# Designing around a tryptophan: a minibinder for a HAD-IA family hydrolase

The residue to watch at this site was a tryptophan, a broad aromatic surface offered by a helix of the target. The target was a HAD-IA family hydrolase from *Bifidobacterium*, and the binder was a 79-residue minibinder. Nothing here was tested at the bench: the structures and the effects on binding are all model predictions.

Target sequence: MMMTDVIFDYCDVLLDWRPRLALDGKYPNAELDAFFDRSAEYGFWHYDELSDLGWSEDRIIADYAAHHHADTMDAGYPVQLFRDYFDRQQLALYDMIDGMPTLLHDLDAAGVRLWGLTNFTAKFVHAAHRKFPWLGLLRDTVVSSEERIHKPDPEIYRRAIARFALDPATTAFVDDKARNADAATAVGLNGIQFLNAAQVRAALGL

Starting binder sequence: MELTQKEVDRLVLRYMAKAYQREAIEEGEIDEPPSVSPLDILAEMTDEDKLEFLEEMAEEFDMDDDDREILEEFRERVQ

The predicted pose of the binder on its target:
């Protein structure tokens, strides 16, 4: 059955997002390793999730400073590091994922409606659309920071279905994280775990 | 339901993307972003500019019914 609509995730599906590039060359590697360590308490990934839920940059910086005593230049956690990240975050938008510009074109040419649903900030979404004009083929995007909920919460999918006026039975949802694709299927969409553009092309019957 | 500016702007951006994509494919430069962002172009356009562009795009592309409905409603507003 041909899908009438496809909803795409952004990071690691449409966008090769590399947050470390925002800070590359500005800080010793040891500090960046600590900041981007996924197991770090109150590190980058902690605040990345809060930003995806709508926390402001000022609130993040204040909370980061409070948890790390950053006024004392604790190793791996200076508050200036986060300020520099926010000022340079467009550098994290490295490229579109290989094959995705062509896939978007081919789906659009086949009459498939294209949409976005991303755990991201409004600022990053705007920057991505500024840098990568192919994203203009998306008719609309639901952004977690604007909704103040994120995938895999079933409510964000329901909001996308309602806002985009979708028939879930003929709508695919493409995400690199299995839990997000599975959550989409649980609300009646056709969840596809993204591996690469060729795999998704074949799954959509192109 | 009343047409919003967001709906018009999304339509303009989508047809800019379609036009850019057609040109990039014809020139074999699909990996090269344009020198001027479509968002920067959009920020400079008046409603009359947007309408003129969409009318040109309606001649060059096969607009679906949803897009055509937005264009028709926008045309009535601008005239």

The tryptophan is W134 of the target. Beside it lay P133, G136 and L137, with P101, T102 and H105 on neighboring helical surface. Around this largely nonpolar patch the target was rich in charge: R130, R139, R113 and R163 were positive, D108 and D140 negative.

In the starting model, helix 1 of the binder crossed the patch. Its Y20, Q21 and A24 met W134, as did I30 in the following loop, while A17 sat against G136 and L137. Charged binder residues ringed this core: R10 paired with target D140, K18 with D108, D40 with R130, D66 with R113, and both D64 and D67 with R139.

Each step below changed the working design, meaning the best one so far.

## R to N at position 14, Y to R at position 20

The first step paired these two helix 1 mutations, and together they were predicted to be strongly deleterious. The working design stayed as it was. Before the change, binder R14 lay along target L137 and R139, despite sharing R139's positive charge, and Y20 covered P133 and W134. The model could not place the double mutant reliably, so there were no new contacts to read. One plausible inference is that a charged arginine was a poor substitute for an aromatic ring beside W134, but the pair was never separated.

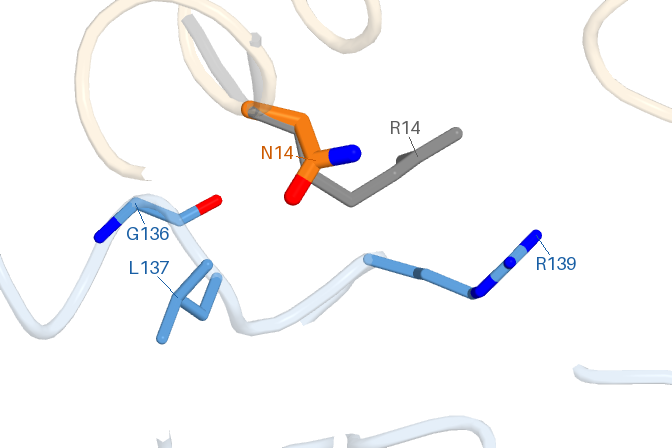
Close-up of R to N at position 14, laid onto the earlier design's pose, with the old side chain in gray, the new one in orange and target residues G136, L137 and R139 in blue. The close-ups each come from a single predicted structure, whose polar contacts are dashed; the text counts only contacts that most of the models share.

## D to M at position 40

Next came a single mutation at the start of helix 2, and it was predicted to be deleterious, so it was not kept. Binder D40 had formed a salt bridge with target R130. M40 still rested against R130 but could not pair with its charge, which probably explains the loss. A24 also lost its contact with W134, and S37 its contact with R130.

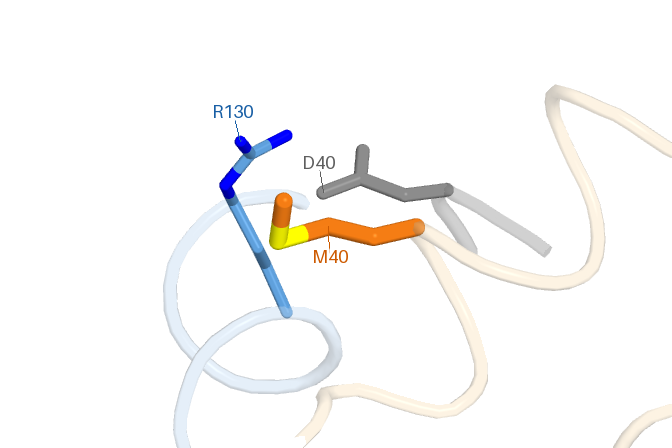
Close-up of D to M at position 40, with target residue R130.

## Q to M at position 21, I to L at position 30

This step put two mutations near W134, and the modelled interaction became much stronger. Both were carried forward. Q21 had made a side-chain hydrogen bond to the backbone of target P101 while touching H105 and W134. M21 gave up that bond but lay against P101, H105, W134 and L137. L30 reached P101 as well as T102 and W134, and its backbone now hydrogen-bonded to W134. The likely gain was greater nonpolar contact, though the step could not say which mutation mattered more.

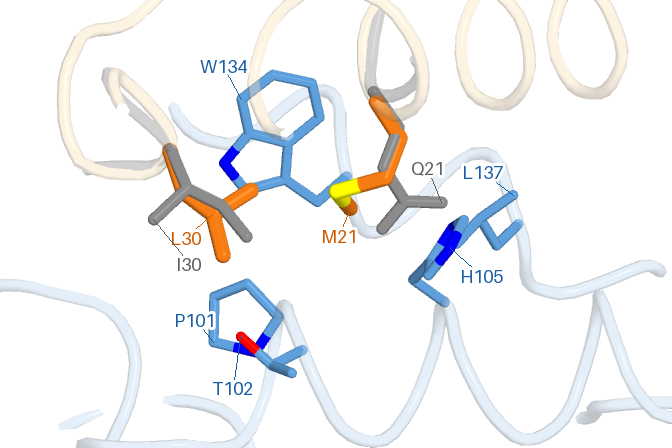
Close-up of Q to M at position 21 and I to L at position 30, with target residues P101, T102, H105, W134 and L137.

## R to H at position 10, I to V at position 25

Two more helix 1 positions changed together here, and the pair was predicted to be deleterious. The working design was retained. R10 had held a salt bridge with target D140, though it also sat near the like-charged R163. H10 only grazed R139 and D140, and the salt bridge was gone. V25 kept the contact with H105 that I25 had made. The contacts therefore point toward position 10, as an inference rather than a proof.

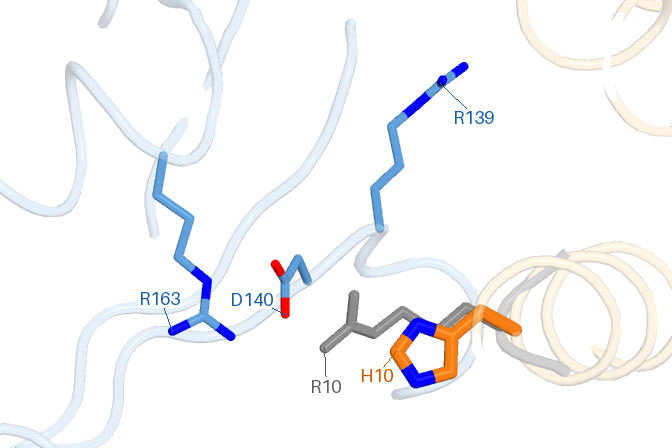
Close-up of R to H at position 10, with target residues R139, D140 and R163.

## R to Q at position 14, D to W at position 40

Position 14 returned with a different partner, and the modelled interaction weakened greatly. Neither mutation was kept. Q14 made only light contact with D108, G136, L137 and R139 of the target. W40 found no lasting partner, so the salt bridge from D40 to R130 was lost. Binder R10 also left D140 and moved against R139, where positive faced positive. Lost charge pairing is a reasonable explanation, but the two mutations cannot be scored separately.

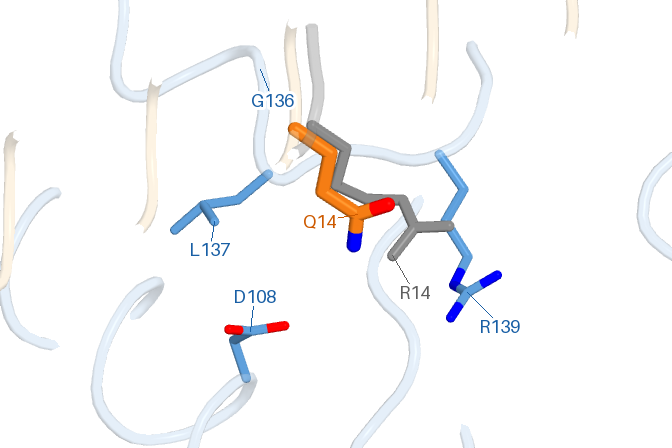
Close-up of R to Q at position 14, with target residues D108, G136, L137 and R139.

## R to V at position 14, D to E at position 64

A nonpolar residue was tried at position 14, alongside a longer acid at position 64; the combination was predicted to be deleterious and was set aside. V14 brushed G136, L137, L138 and R139 without the fuller contact R14 had made. E64 kept its negative charge but lost the salt bridge D64 had formed with target R139. Perhaps the extra length suited that spot poorly, but the step leaves the blame shared.

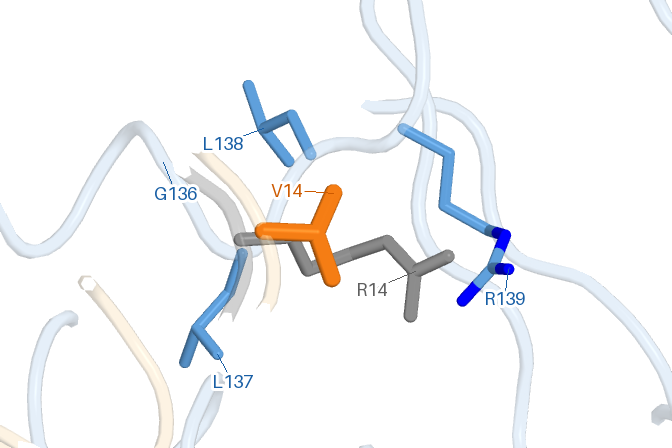
Close-up of R to V at position 14, with target residues G136, L137, L138 and R139.

## A to V at position 17

On its own, this helix 1 mutation was predicted to be beneficial, and V17 joined the working design. A17 had touched G136 and L137 of the target; V17 kept both and added P133 and W134. A slightly larger nonpolar side chain probably covered more of the patch. The gain came even though S37 lost its side-chain hydrogen bond to the backbone of R130 and R14 lost its contact with G136.

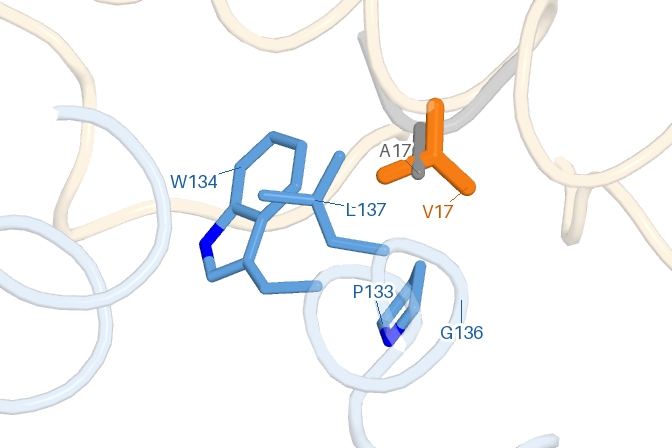
Close-up of A to V at position 17, with target residues P133, W134, G136 and L137.

## K to R at position 18, D to S at position 66

One mutation here preserved a charge and the other removed one. Together they were predicted to be neutral, so the working design did not change. R18 kept the salt bridge with target D108, although it lost contact with L137 and came near the like-charged R139. S66 gave up the salt bridge between D66 and R113, leaving only a faint touch on R139. The simplest reading is that D108 still had its positive partner, while the pairing with R113 mattered little.

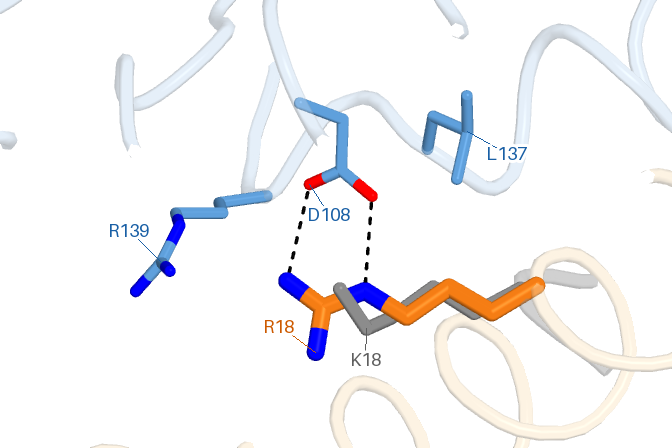
Close-up of K to R at position 18, with target residues D108, L137 and R139.

## S to Q at position 37, L to M at position 39

Around the start of helix 2, these two mutations also left the predicted binding about level, and they were not adopted. Q37 touched R130 and P133 lightly, much as S37 had touched R130. M39 stayed against R130 and added H129. Elsewhere, P33 lost its contact with P133. Leucine and methionine are both nonpolar and of similar size, which fits the small effect.

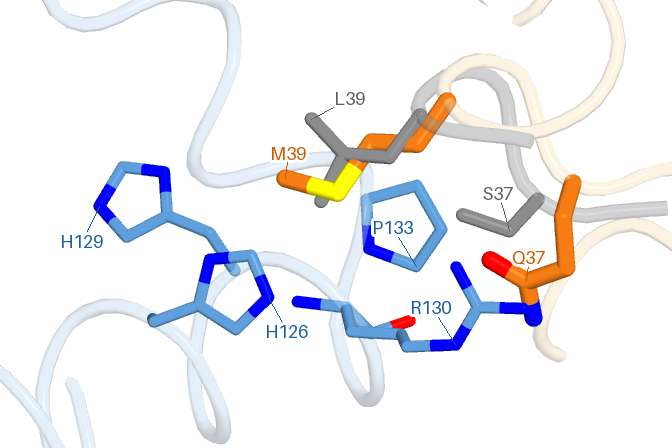
Close-up of L to M at position 39 and S to Q at position 37, with target residues H126, H129, R130 and P133.

## V to A at position 12

This mutation lay on helix 1 but away from the target, and it was predicted to be neutral. The working design stood. Neither V12 nor A12 had a steady target contact, so the interface gave little reason to expect a change.

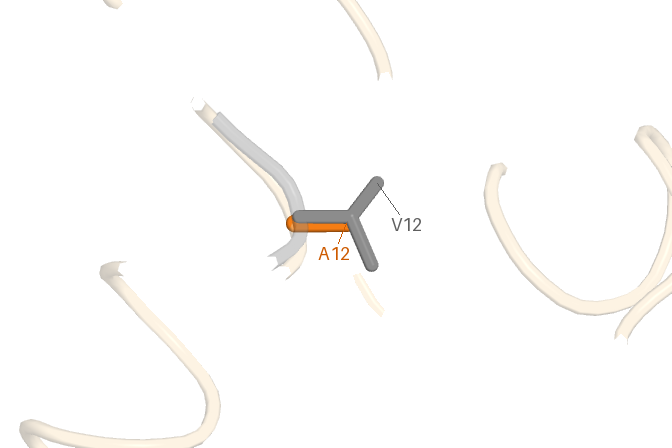
Close-up of V to A at position 12, where no target residue is close enough to be drawn.

## R to W at position 14, V to M at position 17

Two larger nonpolar side chains went into helix 1 together, and the result was predicted to be strongly deleterious. Both were dropped. Their own contacts looked sound: W14 lay against L137 and R139, and M17 met the same residues as V17. The damage appeared nearby, where M21 and L30 lost P101 and A24 lost W134. Added bulk may have disturbed those neighbors, though the contacts do not show which mutation was responsible.

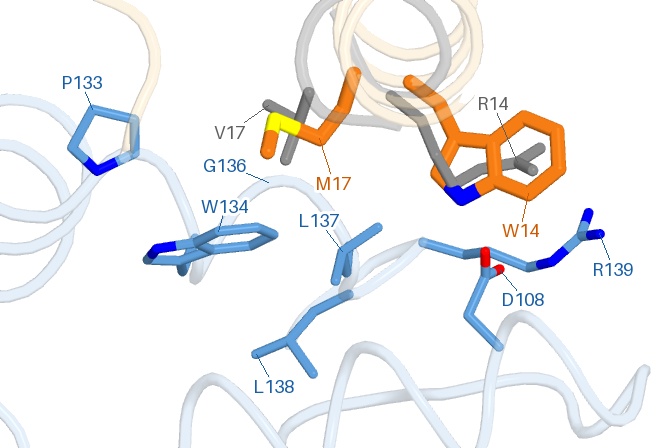
Close-up of V to M at position 17 and R to W at position 14, with target residues D108, P133, W134, G136, L137, L138 and R139.

## K to G at position 18, L to Q at position 39

This pair took a charged side chain away from one position and put a polar one at another. It was predicted to be deleterious, and the working design was kept. G18 had no side chain with which to pair with target D108, and it only skimmed L137. Q39 moved from R130 to H129. The missing salt bridge is the clearest candidate for the loss, but Q39 may have contributed.

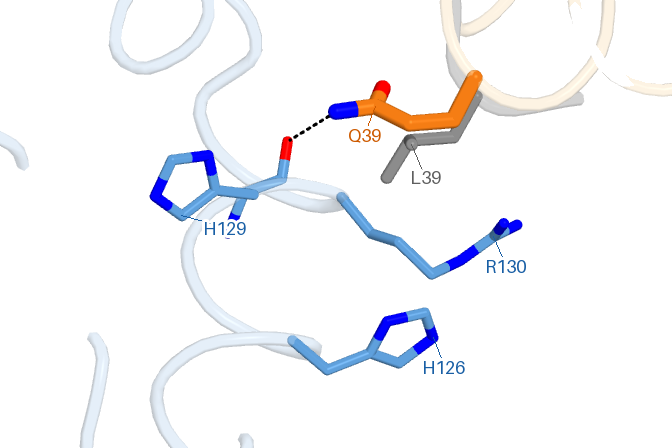
Close-up of L to Q at position 39, with target residues H126, H129 and R130.

## M to F at position 21, P to V at position 33

An aromatic residue was tried beside W134, with valine at position 33 in the loop. The modelled interaction got weaker, and neither was retained. F21 touched the same four residues as M21, and V33 still met P133. Yet A24 lost W134, while L30 lost both P101 and its backbone hydrogen bond to W134. The rigid ring may have fitted less easily than flexible methionine, but V33 cannot be cleared.

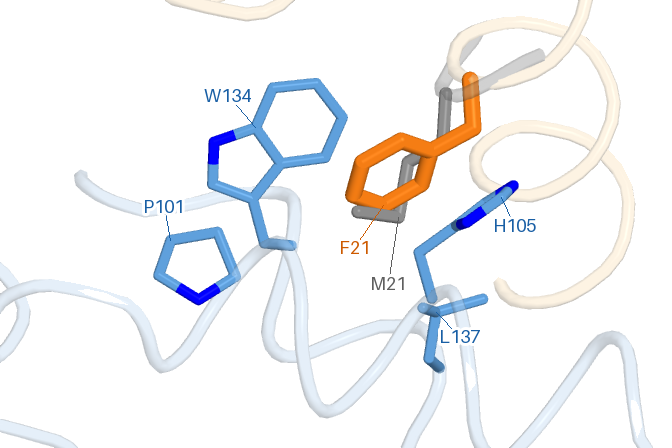
Close-up of M to F at position 21, with target residues P101, H105, W134 and L137.

## K to S at position 18, D to R at position 40

Both mutations altered charge, and together they were predicted to be strongly deleterious. The working design went on unchanged. K18 had paired with target D108 and D40 with R130; the model gave no dependable placement for the mutant, so its contacts could not be compared. On charge alone, S18 could not replace lysine's pairing, and R40 would have been expected to repel R130.

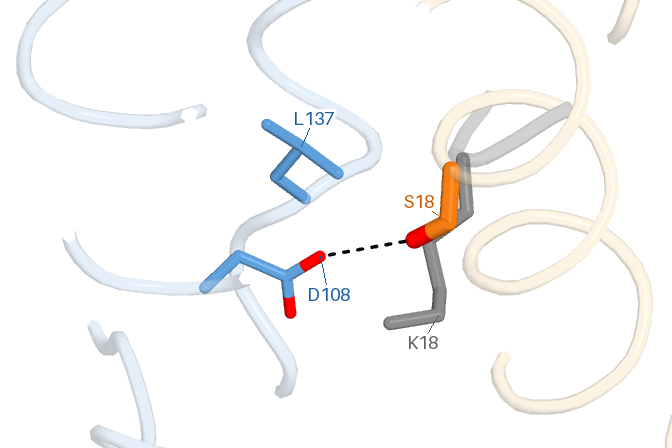
Close-up of K to S at position 18, with target residues D108 and L137.

## P to Q at position 33, D to P at position 62

Two loop mutations made up this step, predicted to be beneficial, and both entered the working design. P33 had touched only P133. Q33 reached F132, P133 and W134, and its side chain hydrogen-bonded to the backbone of W134. The backbone of neighboring E32 also gained a hydrogen bond to W134, although V17 lost P133. Position 62 had no steady target contact before or after. The added polar contacts favor Q33 as the source of the gain, but an indirect effect of P62 was not ruled out.

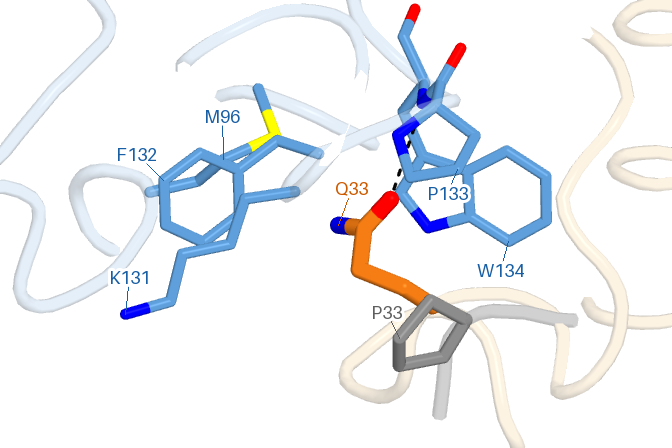
Close-up of P to Q at position 33, with target residues M96, K131, F132, P133 and W134.

## L to A at position 30

Shortening this loop side chain was predicted to be neutral, and L30 stayed. A30 lost the side-chain contacts with P101, T102 and W134 but kept the backbone hydrogen bond to W134. That bond does not depend on a large side chain, which may be why so little changed. K18 also regained contact with L137, while D31 came near the like-charged D98.

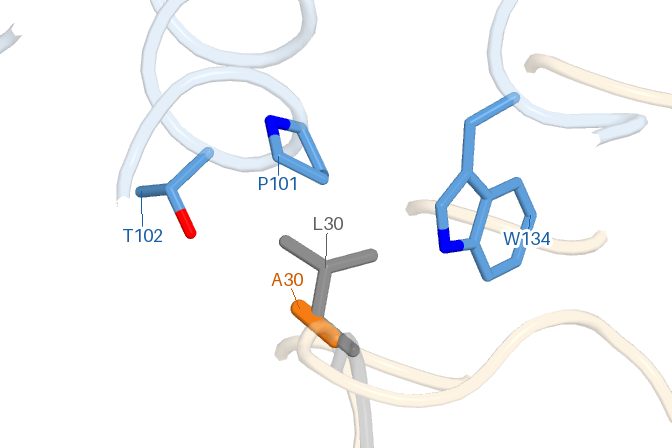
Close-up of L to A at position 30, with target residues P101, T102 and W134.

## I to V at position 25

Tested alone, this mutation was predicted to be neutral, and the working design kept I25. Both side chains rested against H105, and both are nonpolar and differ little in size. The result strengthens the suspicion that H10 drove the earlier loss when the two were combined, although the surrounding design had since changed.

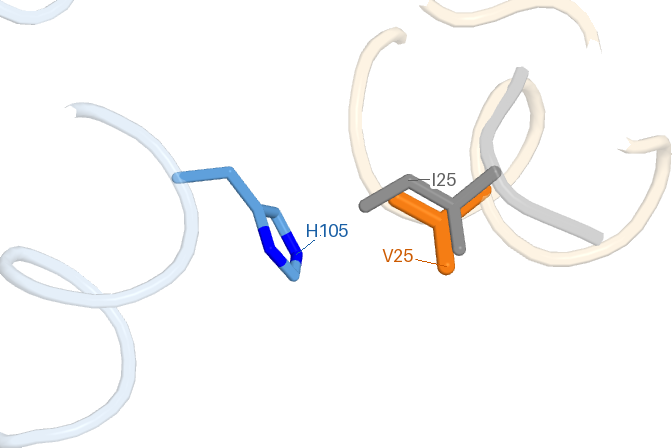
Close-up of I to V at position 25, with target residue H105.

## The final design

The best design was the one carrying V17, M21, L30, Q33 and P62. Its modelled interaction was much stronger than that of the start, and its interface was predicted with confidence.

Final binder sequence: MELTQKEVDRLVLRYMVKAYMREAIEEGELDEQPSVSPLDILAEMTDEDKLEFLEEMAEEFPMDDDDREILEEFRERVQ

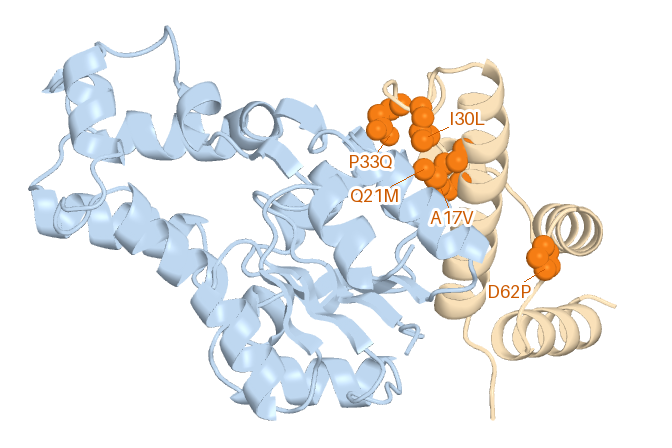
The whole final complex, with the target in pale blue, the binder in pale orange and the side chains that differ from the start as orange spheres.

## What this target wants from a binder

The predictions favor a nonpolar center over W134, bordered by well-matched charges. On helix 1, position 17 favored valine over alanine. Methionine at 21 was part of a large gain, whereas phenylalanine there was part of a loss. Y20 belongs to the same surface, and replacing it with arginine coincided with a severe loss, though R14 changed too.

At the rim, position 40 wants an acid facing target R130: methionine alone was worse, and tryptophan and arginine both appeared in poor pairs. Position 18 wants a positive charge for D108, since arginine was tolerated while glycine and serine appeared only in losing pairs. R10 seems worth keeping for D140, and D64 for R139. R14 is harder to explain, because it sits near like-charged R139, yet every replacement tried came in a step that lost ground.

In the loop, a polar side chain at 33 that can reach the backbone of W134 looks favorable, with some credit possibly due to P62. Positions 12, 25 and 30 tolerated smaller nonpolar side chains, and so are weaker places to seek gains. What the predictions advise against is breaking the charge pairs with D108 or R130, placing positive charge opposite R130, or assuming that a bulkier side chain will help simply because it touches the target.